Editing a minibinder against an Alicyclobacillus post-transcriptional regulator

The target is a post-transcriptional regulator from Alicyclobacillus, or possibly one domain of it.

Target sequence: MAVDDPLMHPELQPYADQVRWLCEAKVEEFRLMGYDSIDVDSFWAYVCTRLPRPLSLHRLVDVILSAKPNDYMTYVTLGAFRGDLGMPDDV

Starting minibinder: STKKRLELVSELKEEFRKDFGEYVEETIEEIKEIEDEEEKEEMIEKLSEEVERFFEVLEQLEKMEEMLEEAVEEEEEQ

In silico complex, binder last:
Amino acid sequence: MAVDDPLMHPELQPYADQVRWLCEAKVEEFRLMGYDSIDVDSFWAYVCTRLPRPLSLHRLVDVILSAKPNDYMTYVTLGAFRGDLGMPDDV
Amino acid sequence: STKKRLELVSELKEEFRKDFGEYVEETIEEIKEIEDEEEKEEMIEKLSEEVERFFEVLEQLEKMEEMLEEAVEEEEEQ
């Protein structure tokens, strides 16, 4: 529950709409390249794992736009697609 | 909408440039205060690499902007 969301940081909060759109656009780009099962929430989680400190807009934009499909797919494959849930039964 | 998306990317591009510009100015001032020449050289090299990445990222934003401008034109031609 208490995830350290970069967009709750005061320097980044004013750009939340633009950042959300950029993530959606990047996800759409990956889908057009053939990665059509990609999910924006999972992509955001990936971005958060790559975002270096100190937090800033230029670093966030860089991480989002520099993301490679293969690196993202590796992240998804190695992490559970329900990484915050430890339930073994089907859904 | 497509027009709203164009507004968002255009705004983000301008803020991205401003934020990076401020970072560069601040970083240059910090580098001037470093007395250890080896540390200073490492920071200059790091900044140079960051500037190269900045232009690569800016180019991607510009391409997104161009694609959205074309999409807006197509919608207006219907």
């Amino acid at each position: 529950m208490a995830v350290d969301d970069p967009l709750m940081h005061p320097e980044l909060q004013p750009y939340a709409d633009q950042v959300r759109w950029l993530c959606e656009a990047k996800v759409e780009e990956f889908r057009l390249m053939g990665y059509d099962s990609i999910d924006v929430d999972s992509f955001w989680a990936y971005v958060c794992t790559r975002l270096p400190r100190p937090l800033s807009l230029h670093r966030l934009v860089d991480v989002i736009l520099s993301a490679k499909p293969n690196d993202y797919m590796t992240y998804v494959t190695l992490g559970a697609f329900r990484g915050d849930l430890g339930m073994p039964d089907d859904v | 909408s497509t027009k709203k998306r164009l507004e968002l990317v255009s705004e983000l591009k301008e803020e991205f440039r401003k934020d990076f510009g401020e970072y560069v100015e601040e970083t240059i001032e910090e580098i001037k205060e470093i007395e250890d020449e080896e540390e200073k050289e490492e920071m200059i090299e790091k900044l140079s690499e960051e500037v190269e990445r900045f232009f690569e990222v800016l180019e991607q934003l510009e391409k997104m902007e161009e694609m959205l401008e074309e999409a807006v034109e197509e919608e207006e031609e219907q």

All structures and outcomes here are computed predictions, and none was measured in a laboratory.

What does R53P, in the binder's second helix, do to the starting design? The variant ranks worse and is set aside. The binder's Arg53 lies against the target's Asp62 and forms a salt bridge with it, whereas proline only grazes that residue. Losing the charge pair is a likely cost, and proline also tends to disturb helices.

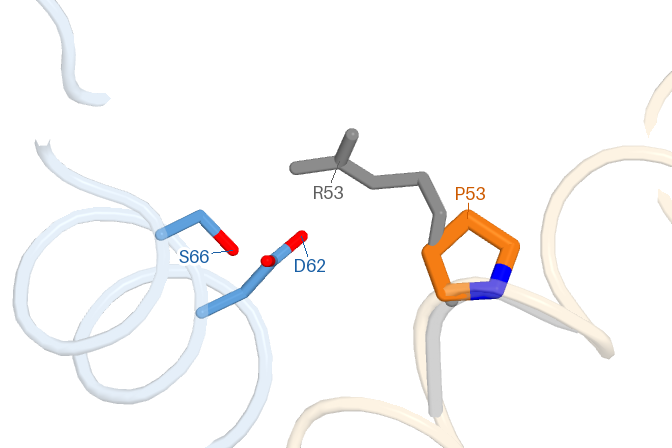
R53P is shown with the target's Asp62 and Ser66, with the old side chain gray, the new one orange and target residues blue. In every panel, a dashed line is a polar contact in that particular model; the text counts only contacts that most of the models share.

How does L12M+F16L, in the first helix, compare with the starting design? It ranks far worse. The binder's Leu12 sits against the target's Gln18, Leu22, Leu57 and Val61, and its Phe16 covers the target's His58 and Val61. After the edits, the binder has no reliable placement on the target. Both replacements are hydrophobic, which suggests that this patch is sensitive to shape, though neither edit can be blamed alone.

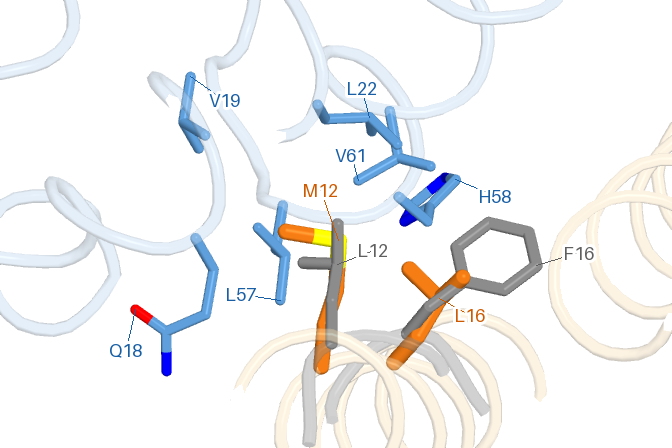
L12M+F16L is shown with the target's Gln18, Leu22, Leu57, His58 and Val61.

What follows from E15W, also in the first helix? The modelled interaction gets much weaker. The binder's Glu15 rests on Tyr15, in a target loop, and hydrogen bonds to it. Tryptophan keeps the contact without the bond. This variant alone cannot tell whether the missing bond or the added bulk is responsible.

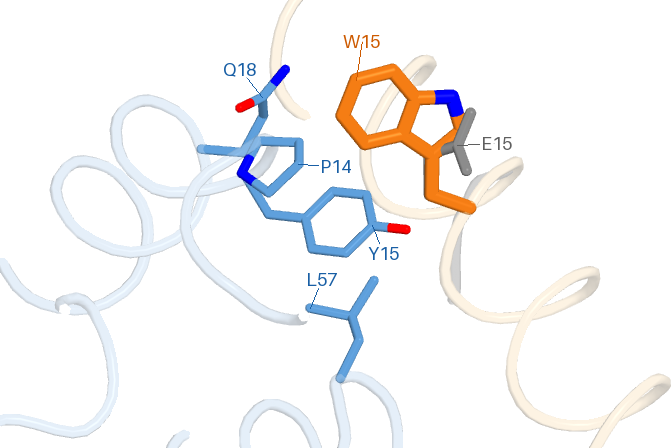
E15W is shown with the target's Pro14, Tyr15, Gln18 and Leu57.

How does the binder fare with R53Y? This edit is predicted to diminish binding sharply. Arginine's salt bridge to the target's Asp62 disappears, and tyrosine makes no lasting contact with the target. Since tyrosine fits a helix more readily than proline, the two results together suggest that arginine's reach and positive charge matter here.

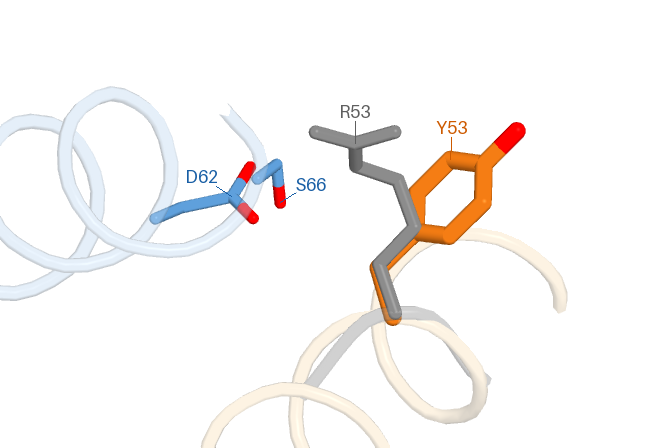
R53Y is shown with the target's Asp62 and Ser66.

Where does E15R+L68Y rank, with an edit in each helix? It ranks far worse than the starting design. The binder's Arg15 still touches the target's Tyr15 but lacks glutamate's hydrogen bond, and its Tyr68 lies against the target's Trp21 as leucine does. Both side chains grow and one reverses its charge, but the largely preserved contacts do little to explain so large a drop.

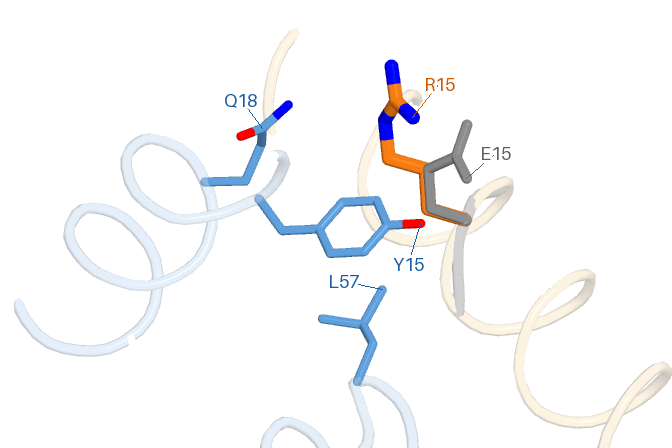
E15R is shown with the target's Tyr15, Gln18 and Leu57.

What is the effect of L12Y+D19N in the first helix? The variant ranks far worse, and no convincing bound arrangement emerges. In the starting design, the binder's Asp19 hydrogen bonds to the backbone of the target's Leu57 and His58, and also to His58's side chain. Asparagine lacks the negative charge that suits such donors, while tyrosine may crowd the space Leu12 fills. Either edit could be responsible.

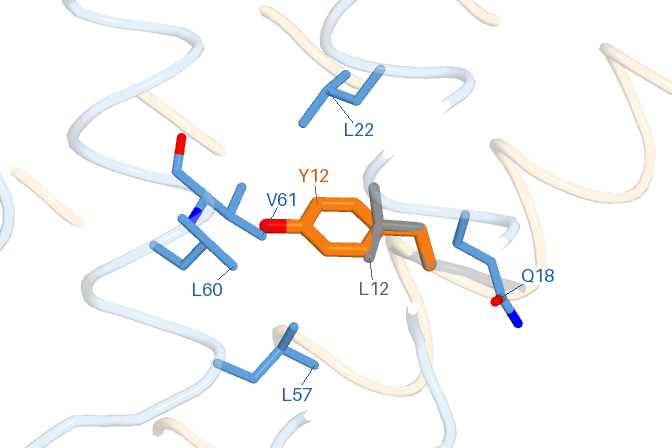
L12Y is shown with the target's Gln18, Leu22, Leu57, Leu60 and Val61, with the variant laid onto the earlier design's pose.

What happens with L8V+F16L, both in the first helix? Predicted binding falls steeply. The binder's Val8 keeps leucine's contacts with the target's Gln18 and Trp21, and its Leu16 reaches the target's Leu57 as well as His58 and Val61. The losses lie elsewhere: the binder's Asp19 gives up its bond to the Leu57 backbone, and its Met64 and Leu68 leave Trp21. The smaller side chains may let the whole binder settle differently.

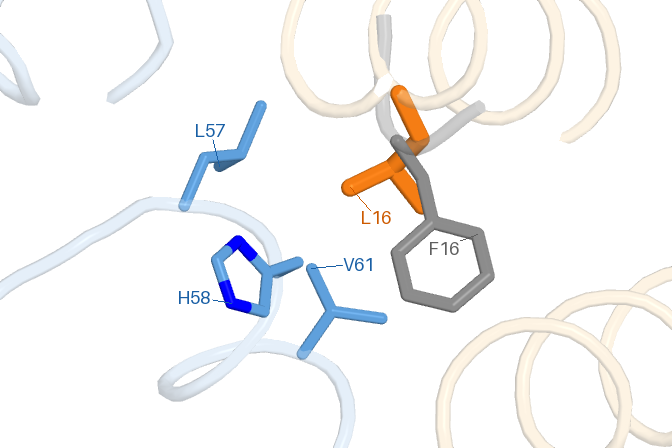
F16L is shown with the target's Leu57, His58 and Val61.

What does R5A do near the start of the first helix? It ranks better, and the variant becomes the best design so far. The binder's Arg5 and its replacement both touch the target's Trp21, so the contacts offer no clear explanation. Alanine favors helices and may provide enough contact without the cost of ordering a long, flexible side chain.

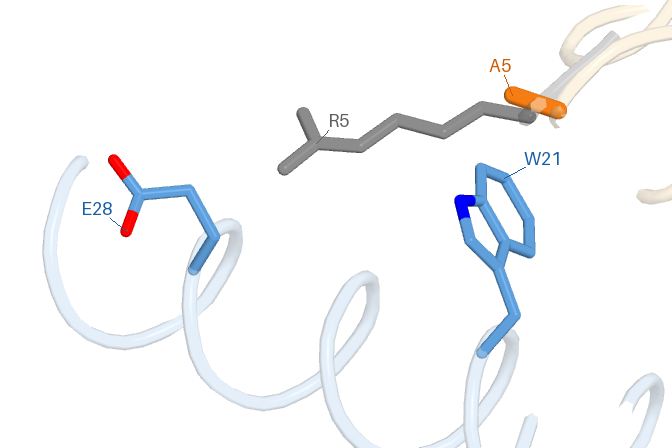
R5A is shown with the target's Trp21 and Glu28.

How does L12H+R53N fare when added to the R5A design? The modelled interaction gets much weaker, and the binder adopts a different pose. Its His12 leaves leucine's patch, hydrogen bonds to the target's Glu29 and touches the target's Leu65. Its Asn53 meets the target's Leu32, with no salt bridge to Asp62. The new contacts evidently do not make up for the old ones, although the share of each edit is unknown.

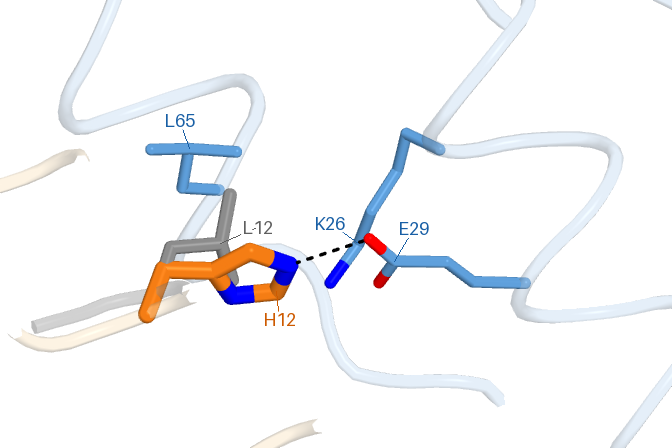
L12H is shown with the target's Lys26, Glu29 and Leu65, with the old binder laid onto the new pose.

What about L12V+M64I, with an edit in each helix? This variant ranks far worse than the best design so far. The binder's Val12 still reaches the target's Gln18 and Leu22, but no longer Leu57 or Val61. In the R5A design, the binder's Met64 spans the target's Trp21, Leu22 and Leu65, while isoleucine keeps only Trp21. Both replacements are shorter and branch close to the backbone, so they probably leave the hydrophobic surface underfilled.

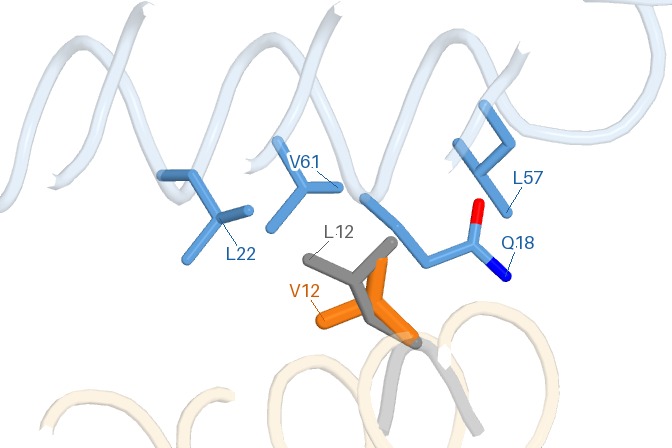
L12V is shown with the target's Gln18, Leu22, Leu57 and Val61.

How does L12F+Y23K, in the first helix, change the prediction? The pair is predicted to diminish binding greatly, leaving the binder without a dependable pose. Phenylalanine is hydrophobic but may be too broad for the space between the target's Leu22, Leu57 and Val61. Lysine removes the ring with which the binder's Tyr23 leans on the target's His58. The two effects cannot be separated here.

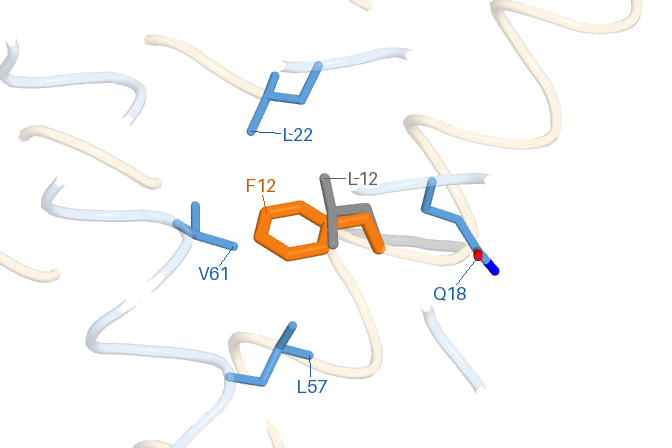
L12F is shown with the target's Gln18, Leu22, Leu57 and Val61, with the variant laid onto the earlier design's pose.

What comes of L12R+D19E in the same helix? The variant ranks far worse, and its position on the target is uncertain. Arginine would bring a charge into the mostly nonpolar surroundings of the binder's Leu12. Glutamate keeps the charge of the binder's Asp19, but its extra length could misalign the bonds to the target's Leu57 and His58. Both are plausible costs.

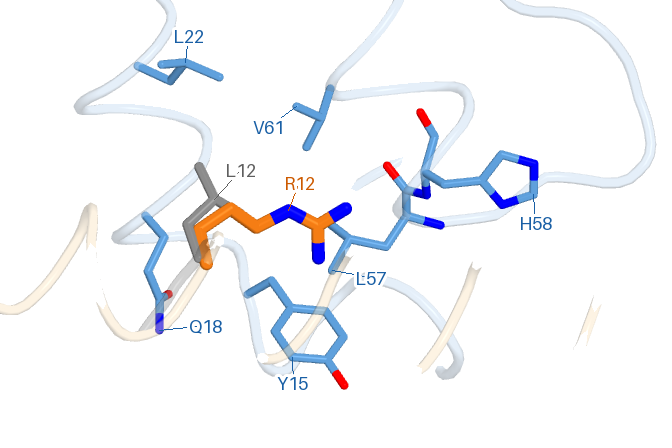
L12R is shown with the target's Tyr15, Gln18, Leu22, Leu57, His58 and Val61, with the variant laid onto the earlier design's pose.

What does L12Q do by itself? The modelled interaction gets far weaker, with no trustworthy pose. This edit isolates binder position 12. Glutamine is close to leucine in size, but its polar amide probably suits the target's Leu22, Leu57 and Val61 poorly. Given that the hydrophobic replacements also appear in poorly ranked variants, the site seems to want leucine's shape as well as its nonpolar character.

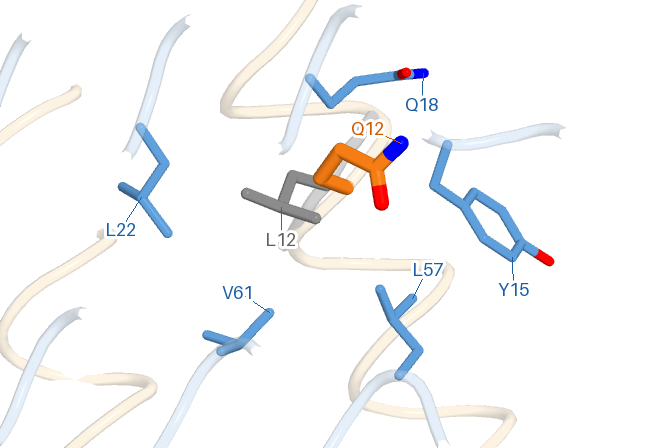
L12Q is shown with the target's Tyr15, Gln18, Leu22, Leu57 and Val61, with the variant laid onto the earlier design's pose.

How does L8H, one helical turn earlier, compare with the R5A design? It ranks far worse. The binder's Leu8 touches the target's Asp17, Gln18 and Trp21 in that design, and histidine keeps only Gln18 and Trp21. Elsewhere, the binder's Val57 gains a contact with the target's Val61. These modest changes hardly account for the drop, though a flat, polar ring may fit beside Trp21 less well than leucine.

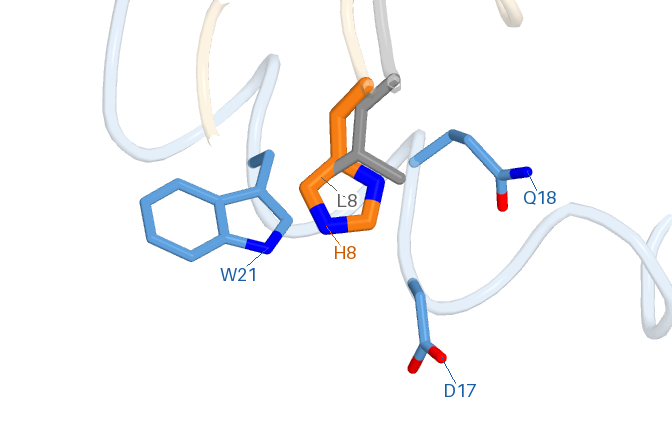
L8H is shown with the target's Asp17, Gln18 and Trp21.

What is the result of E15A+Q60K, with an edit in each helix? The pair is predicted to boost binding, and it joins R5A in the best design so far. The binder's Ala15 touches the target's Tyr15 without glutamate's hydrogen bond. Its Lys60 keeps glutamine's contact with the target's Leu65 and adds a hydrogen bond to that residue's backbone, where a carbonyl near a helix end would suit a positive donor. Neither edit can take the credit alone. Still, the bond to Tyr15 appears dispensable, which makes bulk the likelier problem with tryptophan, and perhaps arginine, at binder position 15.

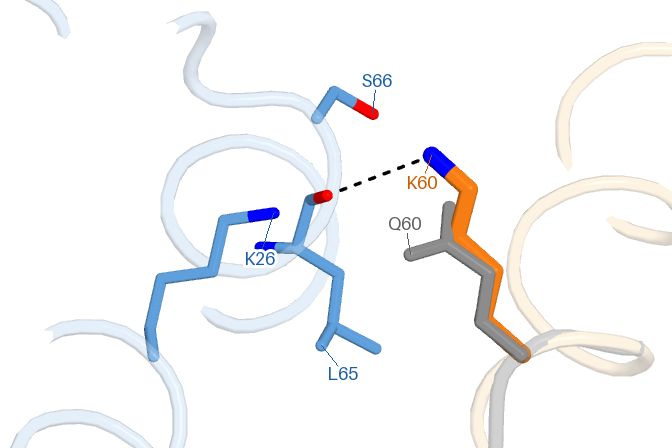
Q60K is shown with the target's Lys26, Leu65 and Ser66.

How does V57I+E66A, in the second helix, fare against this updated design? It ranks about the same and is not carried forward. The binder's Ile57 meets the target's Asp62 and Leu65 just as valine does, and neither glutamate nor alanine at binder position 66 holds a contact with the target. An unchanged set of partners fits the unchanged outcome.

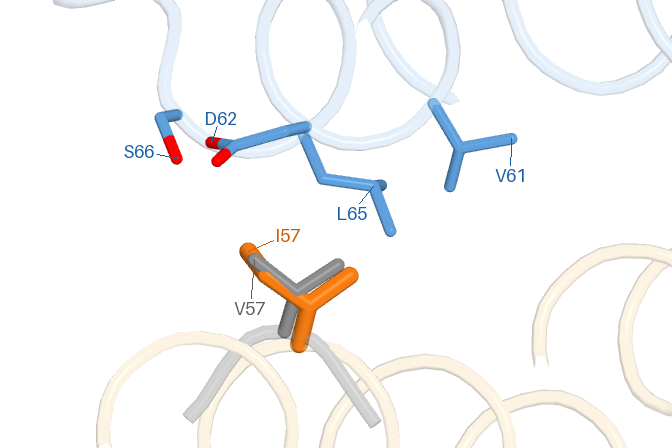
V57I is shown with the target's Val61, Asp62, Leu65 and Ser66.

The best design overall carries R5A+E15A+Q60K. It ranks better than the starting design, and its interface is predicted with confidence.

Final sequence: STKKALELVSELKEAFRKDFGEYVEETIEEIKEIEDEEEKEEMIEKLSEEVERFFEVLEKLEKMEEMLEEAVEEEEEQ

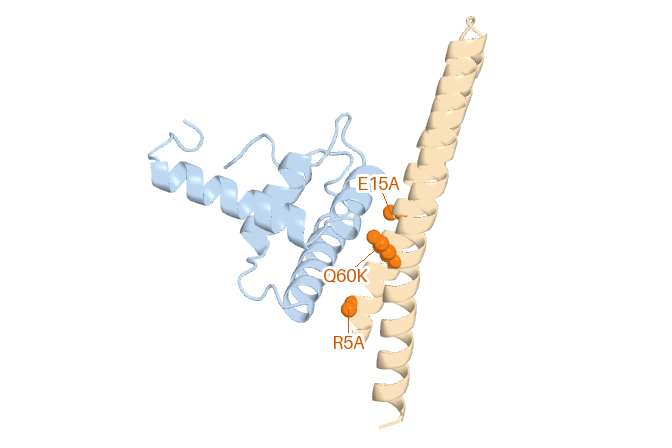
The whole final complex is shown with the target pale blue, the binder pale orange and the side chains changed by R5A+E15A+Q60K as orange spheres.

For this target, the predictions favor a closely fitted hydrophobic center. Binder position 12 wants leucine against the target's Gln18, Leu22, Leu57 and Val61, and position 8 wants leucine beside the target's Trp21. The binder's Phe16, Phe20 and Tyr23 supply rings around the target's His58, while its Met64 and Leu68 add cover for Trp21. Phe16, Tyr23, Met64 and Leu68 are changed only in paired edits and Phe20 not at all, so their individual importance is less certain.

Around that center, the predictions favor arginine at binder position 53, which pairs with the target's Asp62 and, in the final design, also hydrogen bonds to the target's Ser66. They support keeping the binder's Asp19 against the backbone of the target's Leu57 and His58, although that evidence too comes from paired edits. Alanine is favored at binder position 5, as is alanine at 15 together with lysine at 60. Isoleucine at binder position 57 and alanine at 66 appear tolerated together.

The changes to avoid, on these predictions, are polar or differently shaped side chains at binder positions 8 and 12, bulky ones at 15, and replacements at 53 that give up the salt bridge.